# Nanobody contacts on a mixed helix-and-loop face of RidA

The target here is the enamine deaminase RidA from Alphaproteobacteria, a member of a protein family that clears reactive enamine and imine intermediates. The site poses a problem of mixed chemistry. Its helices and loops present aromatic and aliphatic side chains beside lysines, an arginine and an aspartate, so a binder has to supply nonpolar surface and well-placed charge within the same small area. The binder is a nanobody, a single antibody domain that reaches its target mainly through three loops, CDR1, CDR2 and CDR3.

The structures and the outcomes below were all computed, none measured, so every effect on binding is a model's prediction.

Target sequence: MIEHLTFSDGPKRVGPFSHAVKSDTYLFVTGQMPTLENEPSKLVSNDIRDQTHQVIKNLSTVLKKSNVPWENIIFVRIYLVNFQDFDIVNKIYETYFSKDKLPARTCIGVTGLAVGASIEIDLIAKT

Starting nanobody sequence: QVQLQESGGGLVAAGGSLRLSCAASGNVDKIFATGWYRQAPGKERELVASINIVDKTKYADSVKGRFTISRDNAKNTVYLAMASLKPEDTAVYYCAALLFSSPLDFDDDDEENAYWGQGTQVTVSS

Computed backbone of the complex, before any changes:
């Protein structure tokens, strides 16, 4: 069973994608930008620390609307425009997870992200 | 620029219960963590409990199993439910919030960068 989840509120969609897709017992969450919830073209700020927190907040909103606990995240992908941000992003990221339940993860550098963002994160969670 | 208003303190007999509330106003959308600290006379201020935007919680060992922190996003309010209160829990309880540009989490150094409420007295009689 494949369910395409879209929500009338939360992080606004500005392209041809769902907020998330549920397939069997897995939830695939669309990559989130560090945008303000009602302003999909406006970044929270240019500060990577703010952007990392905001991306986490946007992912959390999608998970809550999908009725999936944050603890059920199993895989995370982090995309950075400036890989020099890796250490500070890691430091913020780790505050949101328990050390004994860290998800699998890929973190890579990219040449650019939508809306001029410095970070994007997507994830897979178990329902 | 956030303002925090605590309520729910008071006098209670040992074994009793109280619920503290911390209502936030102002730039509340940028709060990433909210915590409760307490300071007893002659003692250092200590973190009692905290909760972040993904609902990850932390508790001091002295309160685990008796205190519960929770968040109501619709009311921009964080609660501390305190049960099985002991005279040793007597203190002024302070709410603190960290905003996105603040240090990374509550610890000893993060107190300098937090927004604080005015405090509410909790007194537990023996």
């Amino acid at each position: 069973m494949i369910e395409h989840l879209t929500f009338s509120d939360g992080p606004k969609r500005v392209g041809p994608f769902s907020h998330a897709v549920k397939s069997d017992t897995y939830l695939f969450v669309t990559g989130q930008m560090p945008t303000l919830e009602n302003e999909p073209s406006k970044l929270v700020s240019n500060d990577i620390r703010d952007q990392t927190h905001q991306v986490i907040k946007n992912l959390s909103t999608v998970l809550k609307k999908s009725n999936v606990p944050w603890e059920n995240i199993i895989f995370v992908r982090i995309y950075l425009v400036n890989f020099q941000d890796f250490d500070i992003v890691n430091k913020i990221y780790e505050t949101y997870f328990s050390k004994d339940k860290l998800p699998a993860r890929t973190c890579i550098g990219v040449t650019g992200l939508a809306v001029g963002a410095s970070i994007e994160i997507d994830l897979i969670a178990k329902t | 620029q956030v303002q925090l208003q605590e309520s729910g303190g008071g006098l209670v007999a040992a074994g009793g219960s109280l619920r503290l509330s911390c209502a936030a106003s102002g730039n509340v959308d940028k709060i990433f963590a909210t915590g409760w600290y307490r300071q007893a006379p002659g003692k250092e201020r200590e973190l009692v409990a905290s909760i972040n935007i993904v609902d990850k919680t932390k508790y001091a060992d002295s309160v685990k199993g008796r205190f519960t922190i929770s968040r109501d996003n619709a009311k921009n309010t964080v609660y501390l439910a305190m049960a099985s209160l002991k005279p040793e829990d007597t203190a002024v309880y302070y709410c603190a919030a960290l905003l996105f540009s603040s240090p990374l989490d509550f610890d000893d150094d993060d107190e300098e960068n937090a927004y604080w409420g005015q405090g509410t007295q909790v007194t537990v009689s023996s």

Residue numbers simply count along each chain as shown, not by an antibody numbering scheme.

In the starting model, CDR2 covered the target's aromatic patch. The binder's Val54 lay against the target's Trp70 and Tyr96, Ile53 touched Lys57 and Tyr96, and Asp55 formed a salt bridge with Lys64. The side chains of Asn52 and Lys56 hydrogen-bonded to the target's backbone, at Thr95 for both and also at Phe97 for Lys56. In CDR1, Phe32 met the target's His53, while the backbone of Asp29 hydrogen-bonded to Lys57. In CDR3, Phe100 sat among Val44, Asp50, His53 and Gln54, and Leu104 lay on Lys91 and Ile92. Each trial below changed the baseline, meaning the best design so far.

1. Trial 1 changed Phe100 to Leu in CDR3. It ranked about level with the starting design, which stayed the baseline. Phe100 had touched the target's Val44, Asp50, His53 and Gln54; Leu100 kept only Asp50 and His53. The contacts don't explain why this narrower reach carried no predicted cost.

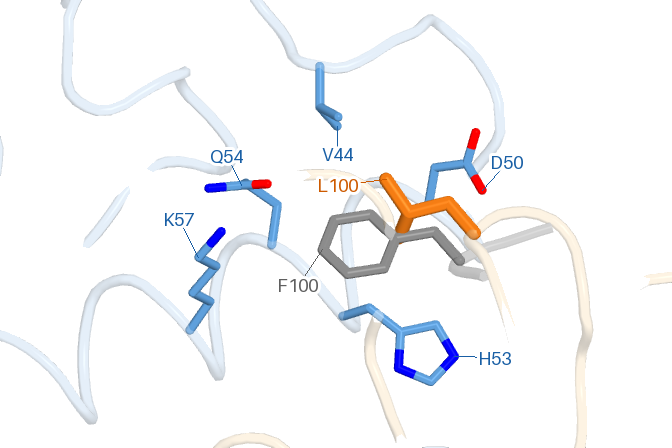
Phe100 to Leu, with the old side chain in gray, the new one in orange and the target's residues, including Val44, Asp50, His53 and Gln54, in blue. The close-ups each come from a single predicted structure, whose polar contacts are dashed; the discussion ignores those that don't recur across predictions.

2. Trial 2 changed Ile53 to Leu in CDR2. The variant was predicted to bind better and became the new baseline. Both side chains rested on the target's Lys57 and Tyr96, so the list of partners doesn't account for the gain. The two residues are equally nonpolar but branch differently, and leucine's shape may simply suit this spot better.

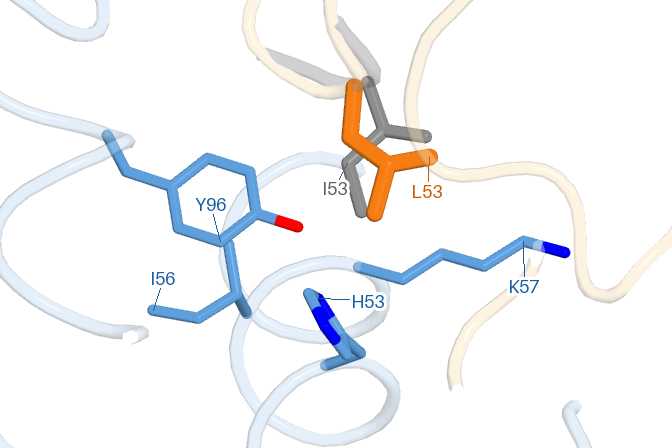
Ile53 to Leu, shown with the target's His53, Ile56, Lys57 and Tyr96.

3. Trial 3 combined three changes: Val54 to Asp in CDR2, with Phe100 to Met and Ser101 to Arg in CDR3. Predicted affinity fell sharply, and the baseline stood. Val54 had covered the target's Trp70 and Tyr96, Phe100 had filled its pocket of four residues, and Ser101 had made only slight contact with Arg49 and Asp50. The model could not place the variant reliably, so its new contacts can't be read. A charged aspartate is a plausible misfit against two aromatic rings, but the trial doesn't separate the three changes.

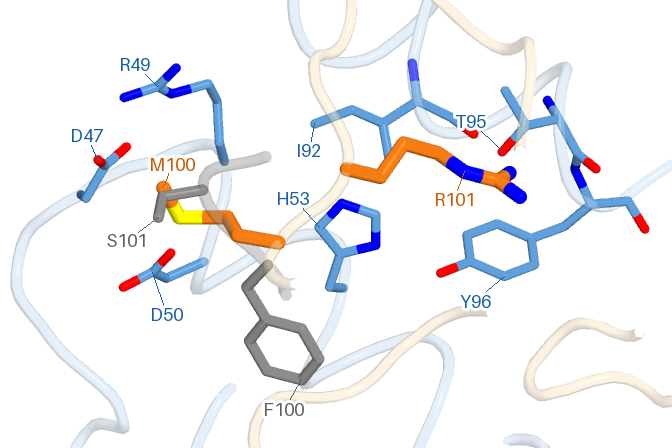
Phe100 to Met and Ser101 to Arg, laid onto the earlier design's pose, with the target's Arg49, Asp50 and His53 among the residues drawn.

4. Trial 4 made three changes in CDR3: Phe100 to Tyr, Leu104 to Pro and Asp105 to Glu. Together they outperformed the baseline in silico and were carried forward. Tyr100 kept all four of Phe100's neighbors and added a hydrogen bond to the target's Gln54. Pro104 held on to Ile92 but let go of Lys91, while Glu105 made firmer contact with Thr95 than Asp105 had. Tyrosine keeps the aromatic ring and adds a polar group, which may have helped, though the gain belongs to the set.

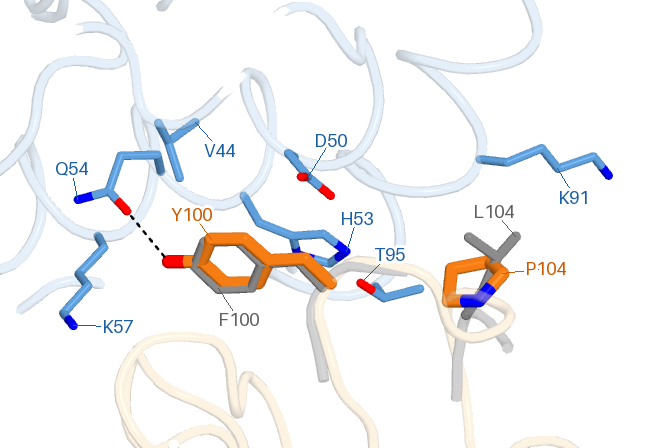
Phe100 to Tyr and Leu104 to Pro, with the target's Val44, Gln54, Lys91 and Thr95 among the residues drawn.

5. Trial 5 changed Phe32 to His and Ala33 to Val in CDR1, and Glu105 to Ser in CDR3. It ranked far worse, so the baseline held. Before the changes, Phe32 lay against the target's His53, Ala33 had no lasting contact, and Glu105 rested on Thr95. The variant's placement was too uncertain to show what replaced those contacts. Serine is much shorter than glutamate and may have given up Thr95, but any of the three changes could be responsible.

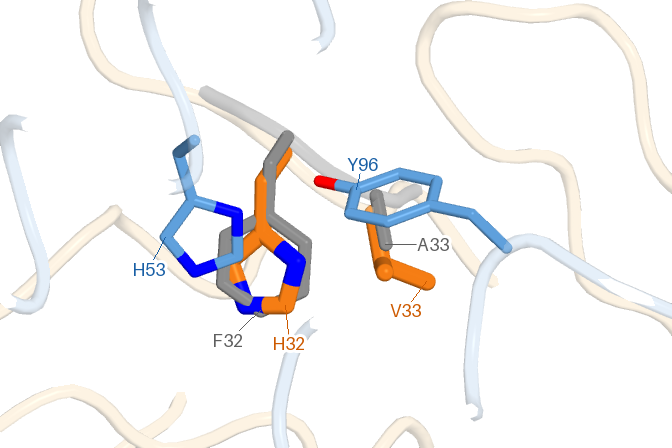
Phe32 to His and Ala33 to Val, laid onto the earlier design's pose, with the target's His53 and Tyr96.

6. Trial 6 changed Lys30 to Asn and Phe32 to His in CDR1, along with Leu53 to Thr in CDR2. A large predicted loss followed, and the baseline was kept. Lys30 had been forming a salt bridge with the target's Asp50, Phe32 had been touching His53, and Leu53 had been covering Lys57 and Tyr96. Again the modeled pose was unreliable. Asparagine carries no charge to pair with Asp50, which is one likely contributor among three changes.

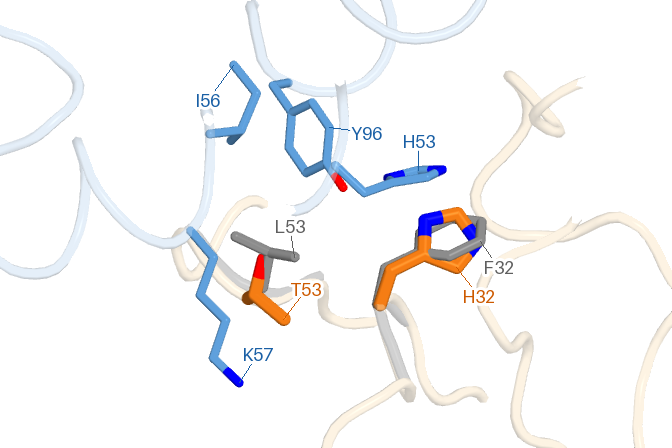
Leu53 to Thr and Phe32 to His, laid onto the earlier design's pose, with the target's His53, Ile56, Lys57 and Tyr96.

7. Trial 7 paired Asp55 to Thr in CDR2 with Tyr100 to Leu in CDR3. This design was predicted to bind much worse than the baseline, which remained in place. Thr55 made no stable contact where Asp55 had formed a salt bridge with the target's Lys64. Leu100 kept only Asp50 of Tyr100's four neighbors and lost the hydrogen bond to Gln54. The unchanged Lys30 also lost its salt bridge with Asp50. The missing charge at position 55 probably mattered, but its share can't be separated from that of position 100.

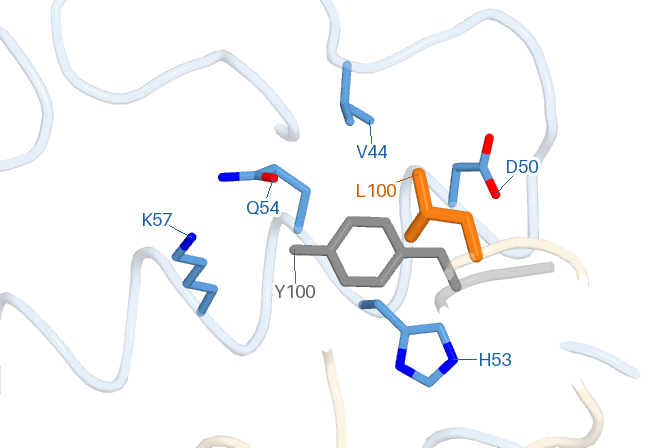
Tyr100 to Leu, with the target's Val44, Asp50, His53, Gln54 and Lys57.

8. Trial 8 changed Leu99 to Thr in CDR3. The two designs were predicted to be about equal, and the baseline was retained. Neither side chain made a steady contact with the target. That fits the result: a swap from nonpolar to polar would be expected to matter little at a position that doesn't touch the target.

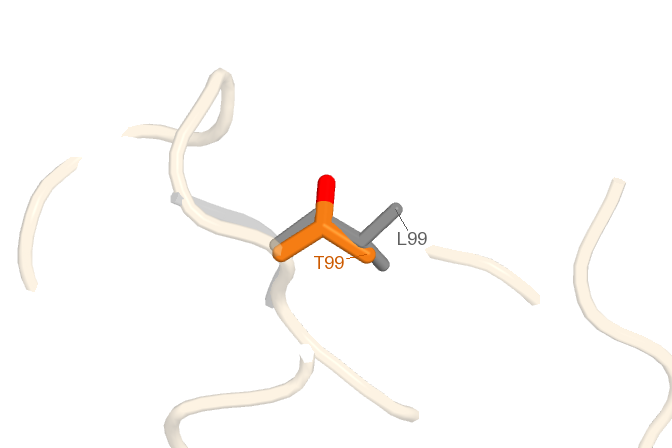
Leu99 to Thr, with no target residue close enough to be drawn.

9. Trial 9 joined Phe32 to His in CDR1 with Tyr100 to Phe in CDR3. It underperformed badly in silico, leaving the baseline unchanged. Phe32 had touched the target's His53, and Tyr100 had combined its four neighbors with a hydrogen bond to Gln54. The variant had no trustworthy pose. Phenylalanine lacks the hydroxyl needed to keep that hydrogen bond, a possible part of the loss, but the pairing leaves the cause open.

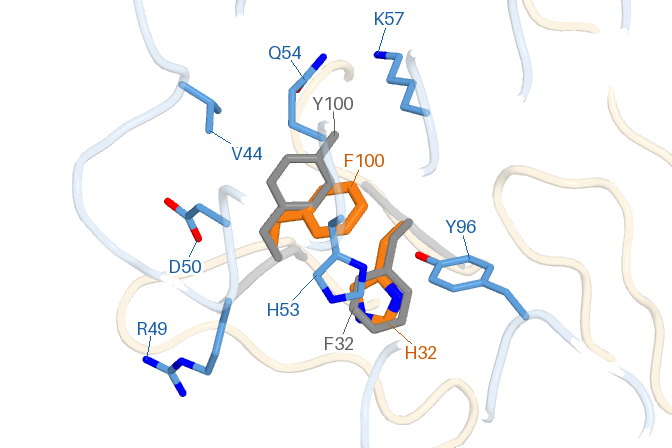
Tyr100 to Phe and Phe32 to His, laid onto the earlier design's pose, with the target's His53 and Gln54 among the residues drawn.

10. Trial 10 again changed Phe32 to His in CDR1, this time with Asp107 to Thr in CDR3. Predicted affinity rose, and the pair became the new baseline. His32 stayed against the target's His53, just as Phe32 had, and position 107 had no steady contact before or after. Histidine is still aromatic but more polar, which may suit a histidine neighbor, yet the trial can't say which change brought the gain. It does show that His32 can sit in a well-ranked design, despite its presence in three poor combinations.

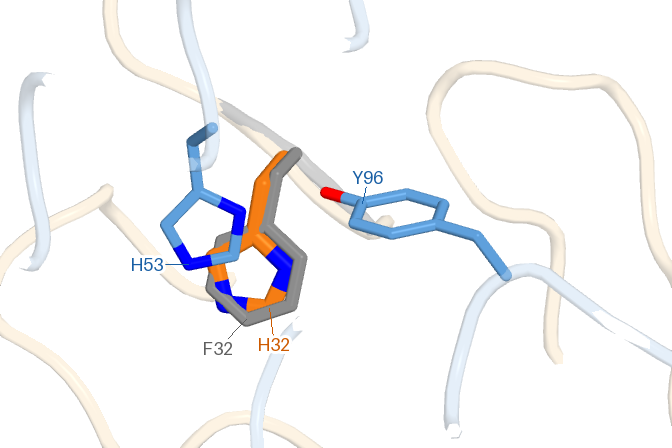
Phe32 to His, with the target's His53 and Tyr96.

11. Trial 11 changed Ser101 to Asp in CDR3. The outcome was close to a tie, so the baseline stayed. Ser101 had only grazed the target's Arg49 and Asp50, whereas the backbone of Asp101 hydrogen-bonded to Arg49. Any benefit of that bond may have been offset by the new negative charge sitting near the target's Asp50.

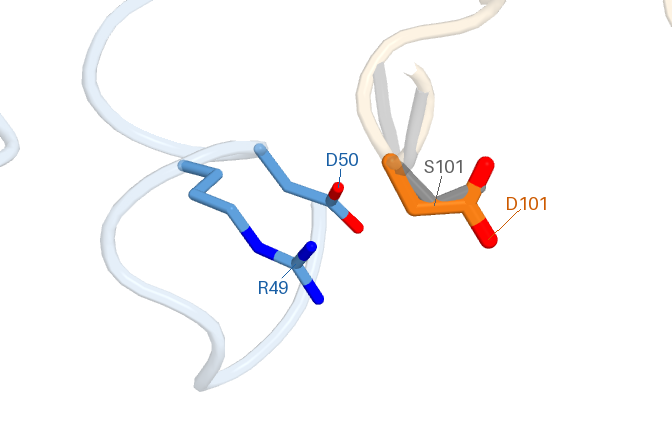
Ser101 to Asp, with the target's Arg49 and Asp50.

12. Trial 12 placed serine at three positions: Leu53 in CDR2, and Tyr100 and Pro104 in CDR3. The result was a steep predicted loss, and the baseline survived. Leu53 had covered the target's His53, Lys57 and Tyr96, but Ser53 made only faint contacts. Ser100 kept Asp50 and His53 while losing Val44 and the hydrogen bond to Gln54, and Ser104 moved from Ile92 to Thr95. Nearby, Asn52 lost its hydrogen bond to the backbone of Thr95, and Lys56 lost its contact with Phe97. Three small polar side chains probably offered too little nonpolar surface, though the blame can't be divided.

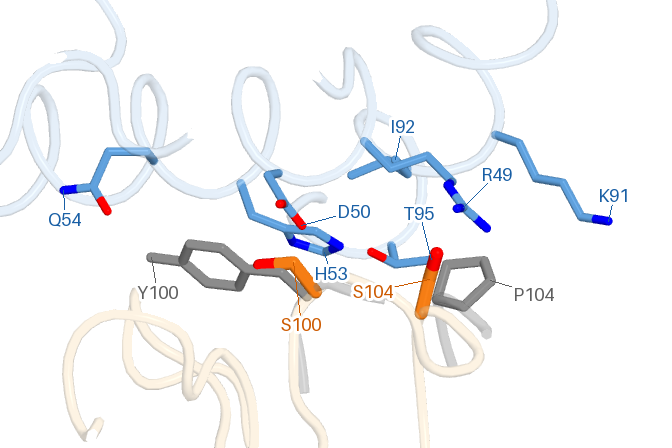
Tyr100 to Ser and Pro104 to Ser, with the target's Asp50, His53, Gln54, Ile92 and Thr95 among the residues drawn.

13. Trial 13 changed Asp29 to Pro in CDR1, Asp55 to Asn in CDR2 and Tyr100 to Phe in CDR3. The combination ranked far below the baseline and was dropped. At stake were the hydrogen bond from Asp29's backbone to the target's Lys57, the salt bridge from Asp55 to Lys64, and Tyr100's hydrogen bond to Gln54. No dependable pose showed what became of them. Asparagine is close to aspartate in size but has no charge for Lys64, a reasonable partial explanation.

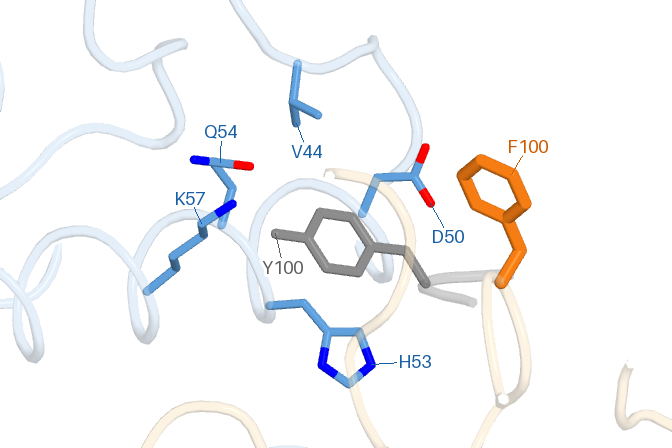
Tyr100 to Phe, laid onto the earlier design's pose, with the target's Val44, Asp50, His53, Gln54 and Lys57.

14. Trial 14 changed Ser101 to Arg, this time alone. It ranked on a par with the baseline, which was kept. Arg101 formed salt bridges with the target's Asp47 and Asp50, but it also came near the like-charged Arg49, and Lys56 lost its hydrogen bond to the backbone of Thr95. The attraction and the repulsion may roughly have cancelled.

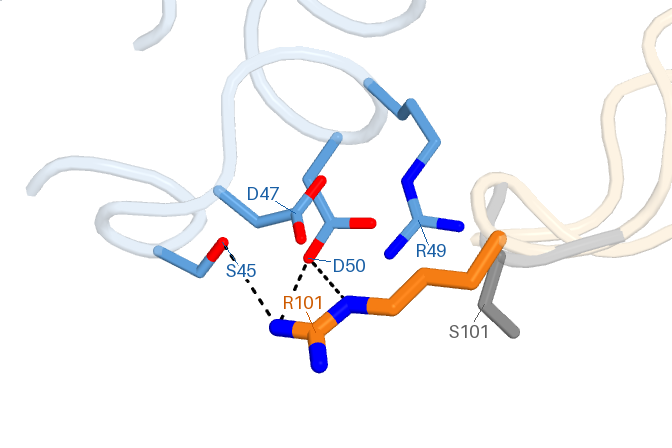
Ser101 to Arg, with the target's Ser45, Asp47, Arg49 and Asp50.

15. Trial 15 changed Asn52 to Thr in CDR2. No clear predicted difference emerged, and the baseline remained. Asn52 had hydrogen-bonded to the backbone of the target's Thr95 and touched Tyr96; Thr52 kept only Tyr96. Meanwhile Leu53 gained contact with Ile56, and Lys56 with Tyr96. Those added contacts may have made up for the lost hydrogen bond.

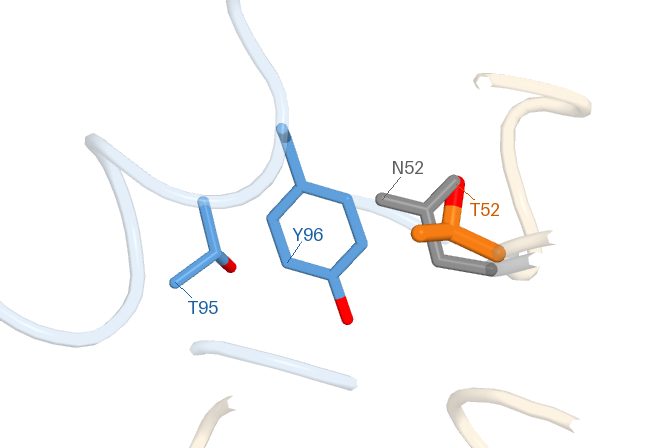
Asn52 to Thr, with the target's Thr95 and Tyr96.

16. Trial 16 changed Lys58 to Asp in CDR2, and Leu99 to Thr and Glu111 to Gln in CDR3. Its rank was practically the same as the baseline's, so nothing was carried forward. None of the three positions steadily touched the target before or after, which fits the flat result. Lys56 did lose its hydrogen bonds to the backbone of Thr95 and Phe97, and the contacts don't show why that had no visible cost.

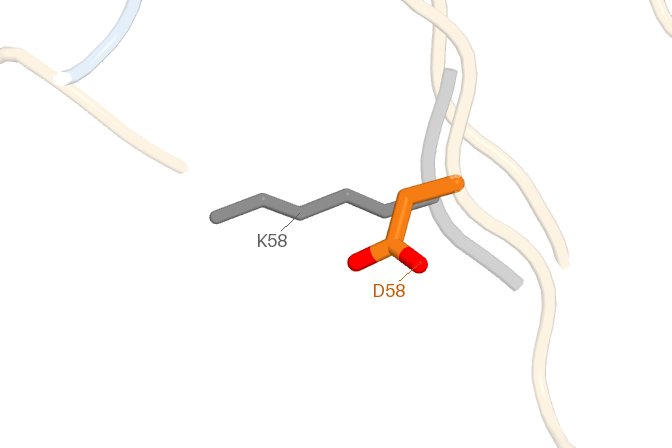
Lys58 to Asp, with no target residue close enough to be drawn.

17. Trial 17 changed Pro104 to Ser by itself. It was predicted to bind worse, and the baseline stood. Both side chains lay against the target's Ile92, so the partner was the same. Serine is smaller and more polar, and probably gives that nonpolar residue less to rest on.

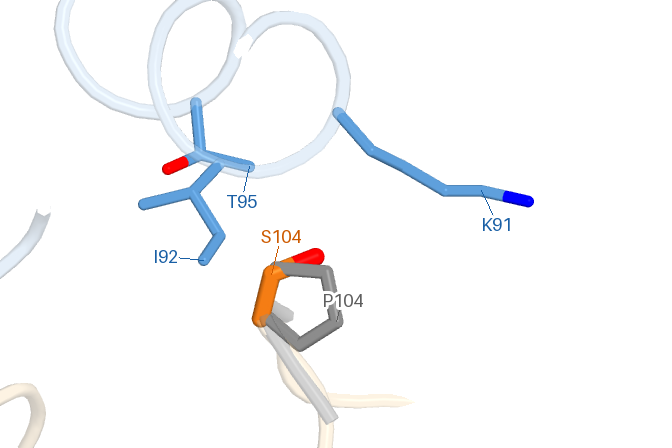
Pro104 to Ser, with the target's Lys91, Ile92 and Thr95.

The best design overall was therefore the one from trial 10. It differed from the start by Phe32 to His, Ile53 to Leu, Phe100 to Tyr, Leu104 to Pro, Asp105 to Glu and Asp107 to Thr, and its predicted affinity was far better than the starting design's.

Final nanobody sequence: QVQLQESGGGLVAAGGSLRLSCAASGNVDKIHATGWYRQAPGKERELVASINLVDKTKYADSVKGRFTISRDNAKNTVYLAMASLKPEDTAVYYCAALLYSSPPEFTDDDEENAYWGQGTQVTVSS

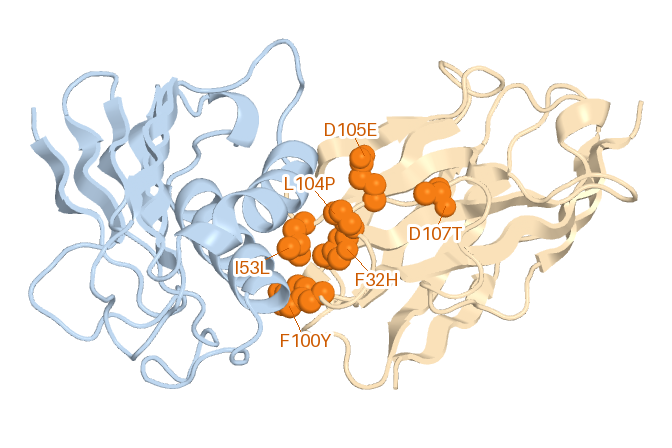
The whole final complex, with the target in pale blue, the binder in pale orange and the side chains that differ from the start as orange spheres.

What does this target want from a binder? In CDR2, the predictions favor a nonpolar side chain at position 53, over the target's Lys57 and Tyr96. Leucine beat isoleucine in a direct comparison, while threonine and serine appeared only in poor combinations. Position 54 faces Trp70 and Tyr96 and looks best kept nonpolar, although aspartate was tried there only alongside other changes. Position 55 appears to need a negative charge for Lys64, since both uncharged replacements came in designs that ranked far worse, again with company.

In CDR3, tyrosine at position 100 combines an aromatic ring with a hydrogen bond to Gln54. Leucine, phenylalanine and serine all replaced it in failing designs, but never alone. Proline at 104 is better supported, because serine was worse there as a single change. Glutamate at 105 reaches Thr95, though its own value was not isolated. In CDR1, histidine at 32 works against the target's His53 in the best design, and lysine at 30 offers a charge for Asp50.

Other positions were forgiving. Serine, aspartate and arginine at 101 ranked about the same, as did asparagine and threonine at 52, so an added salt bridge or a lost hydrogen bond didn't decide the outcome by itself. The main things to avoid are polar replacements on the nonpolar contacts and the loss of the charge facing Lys64.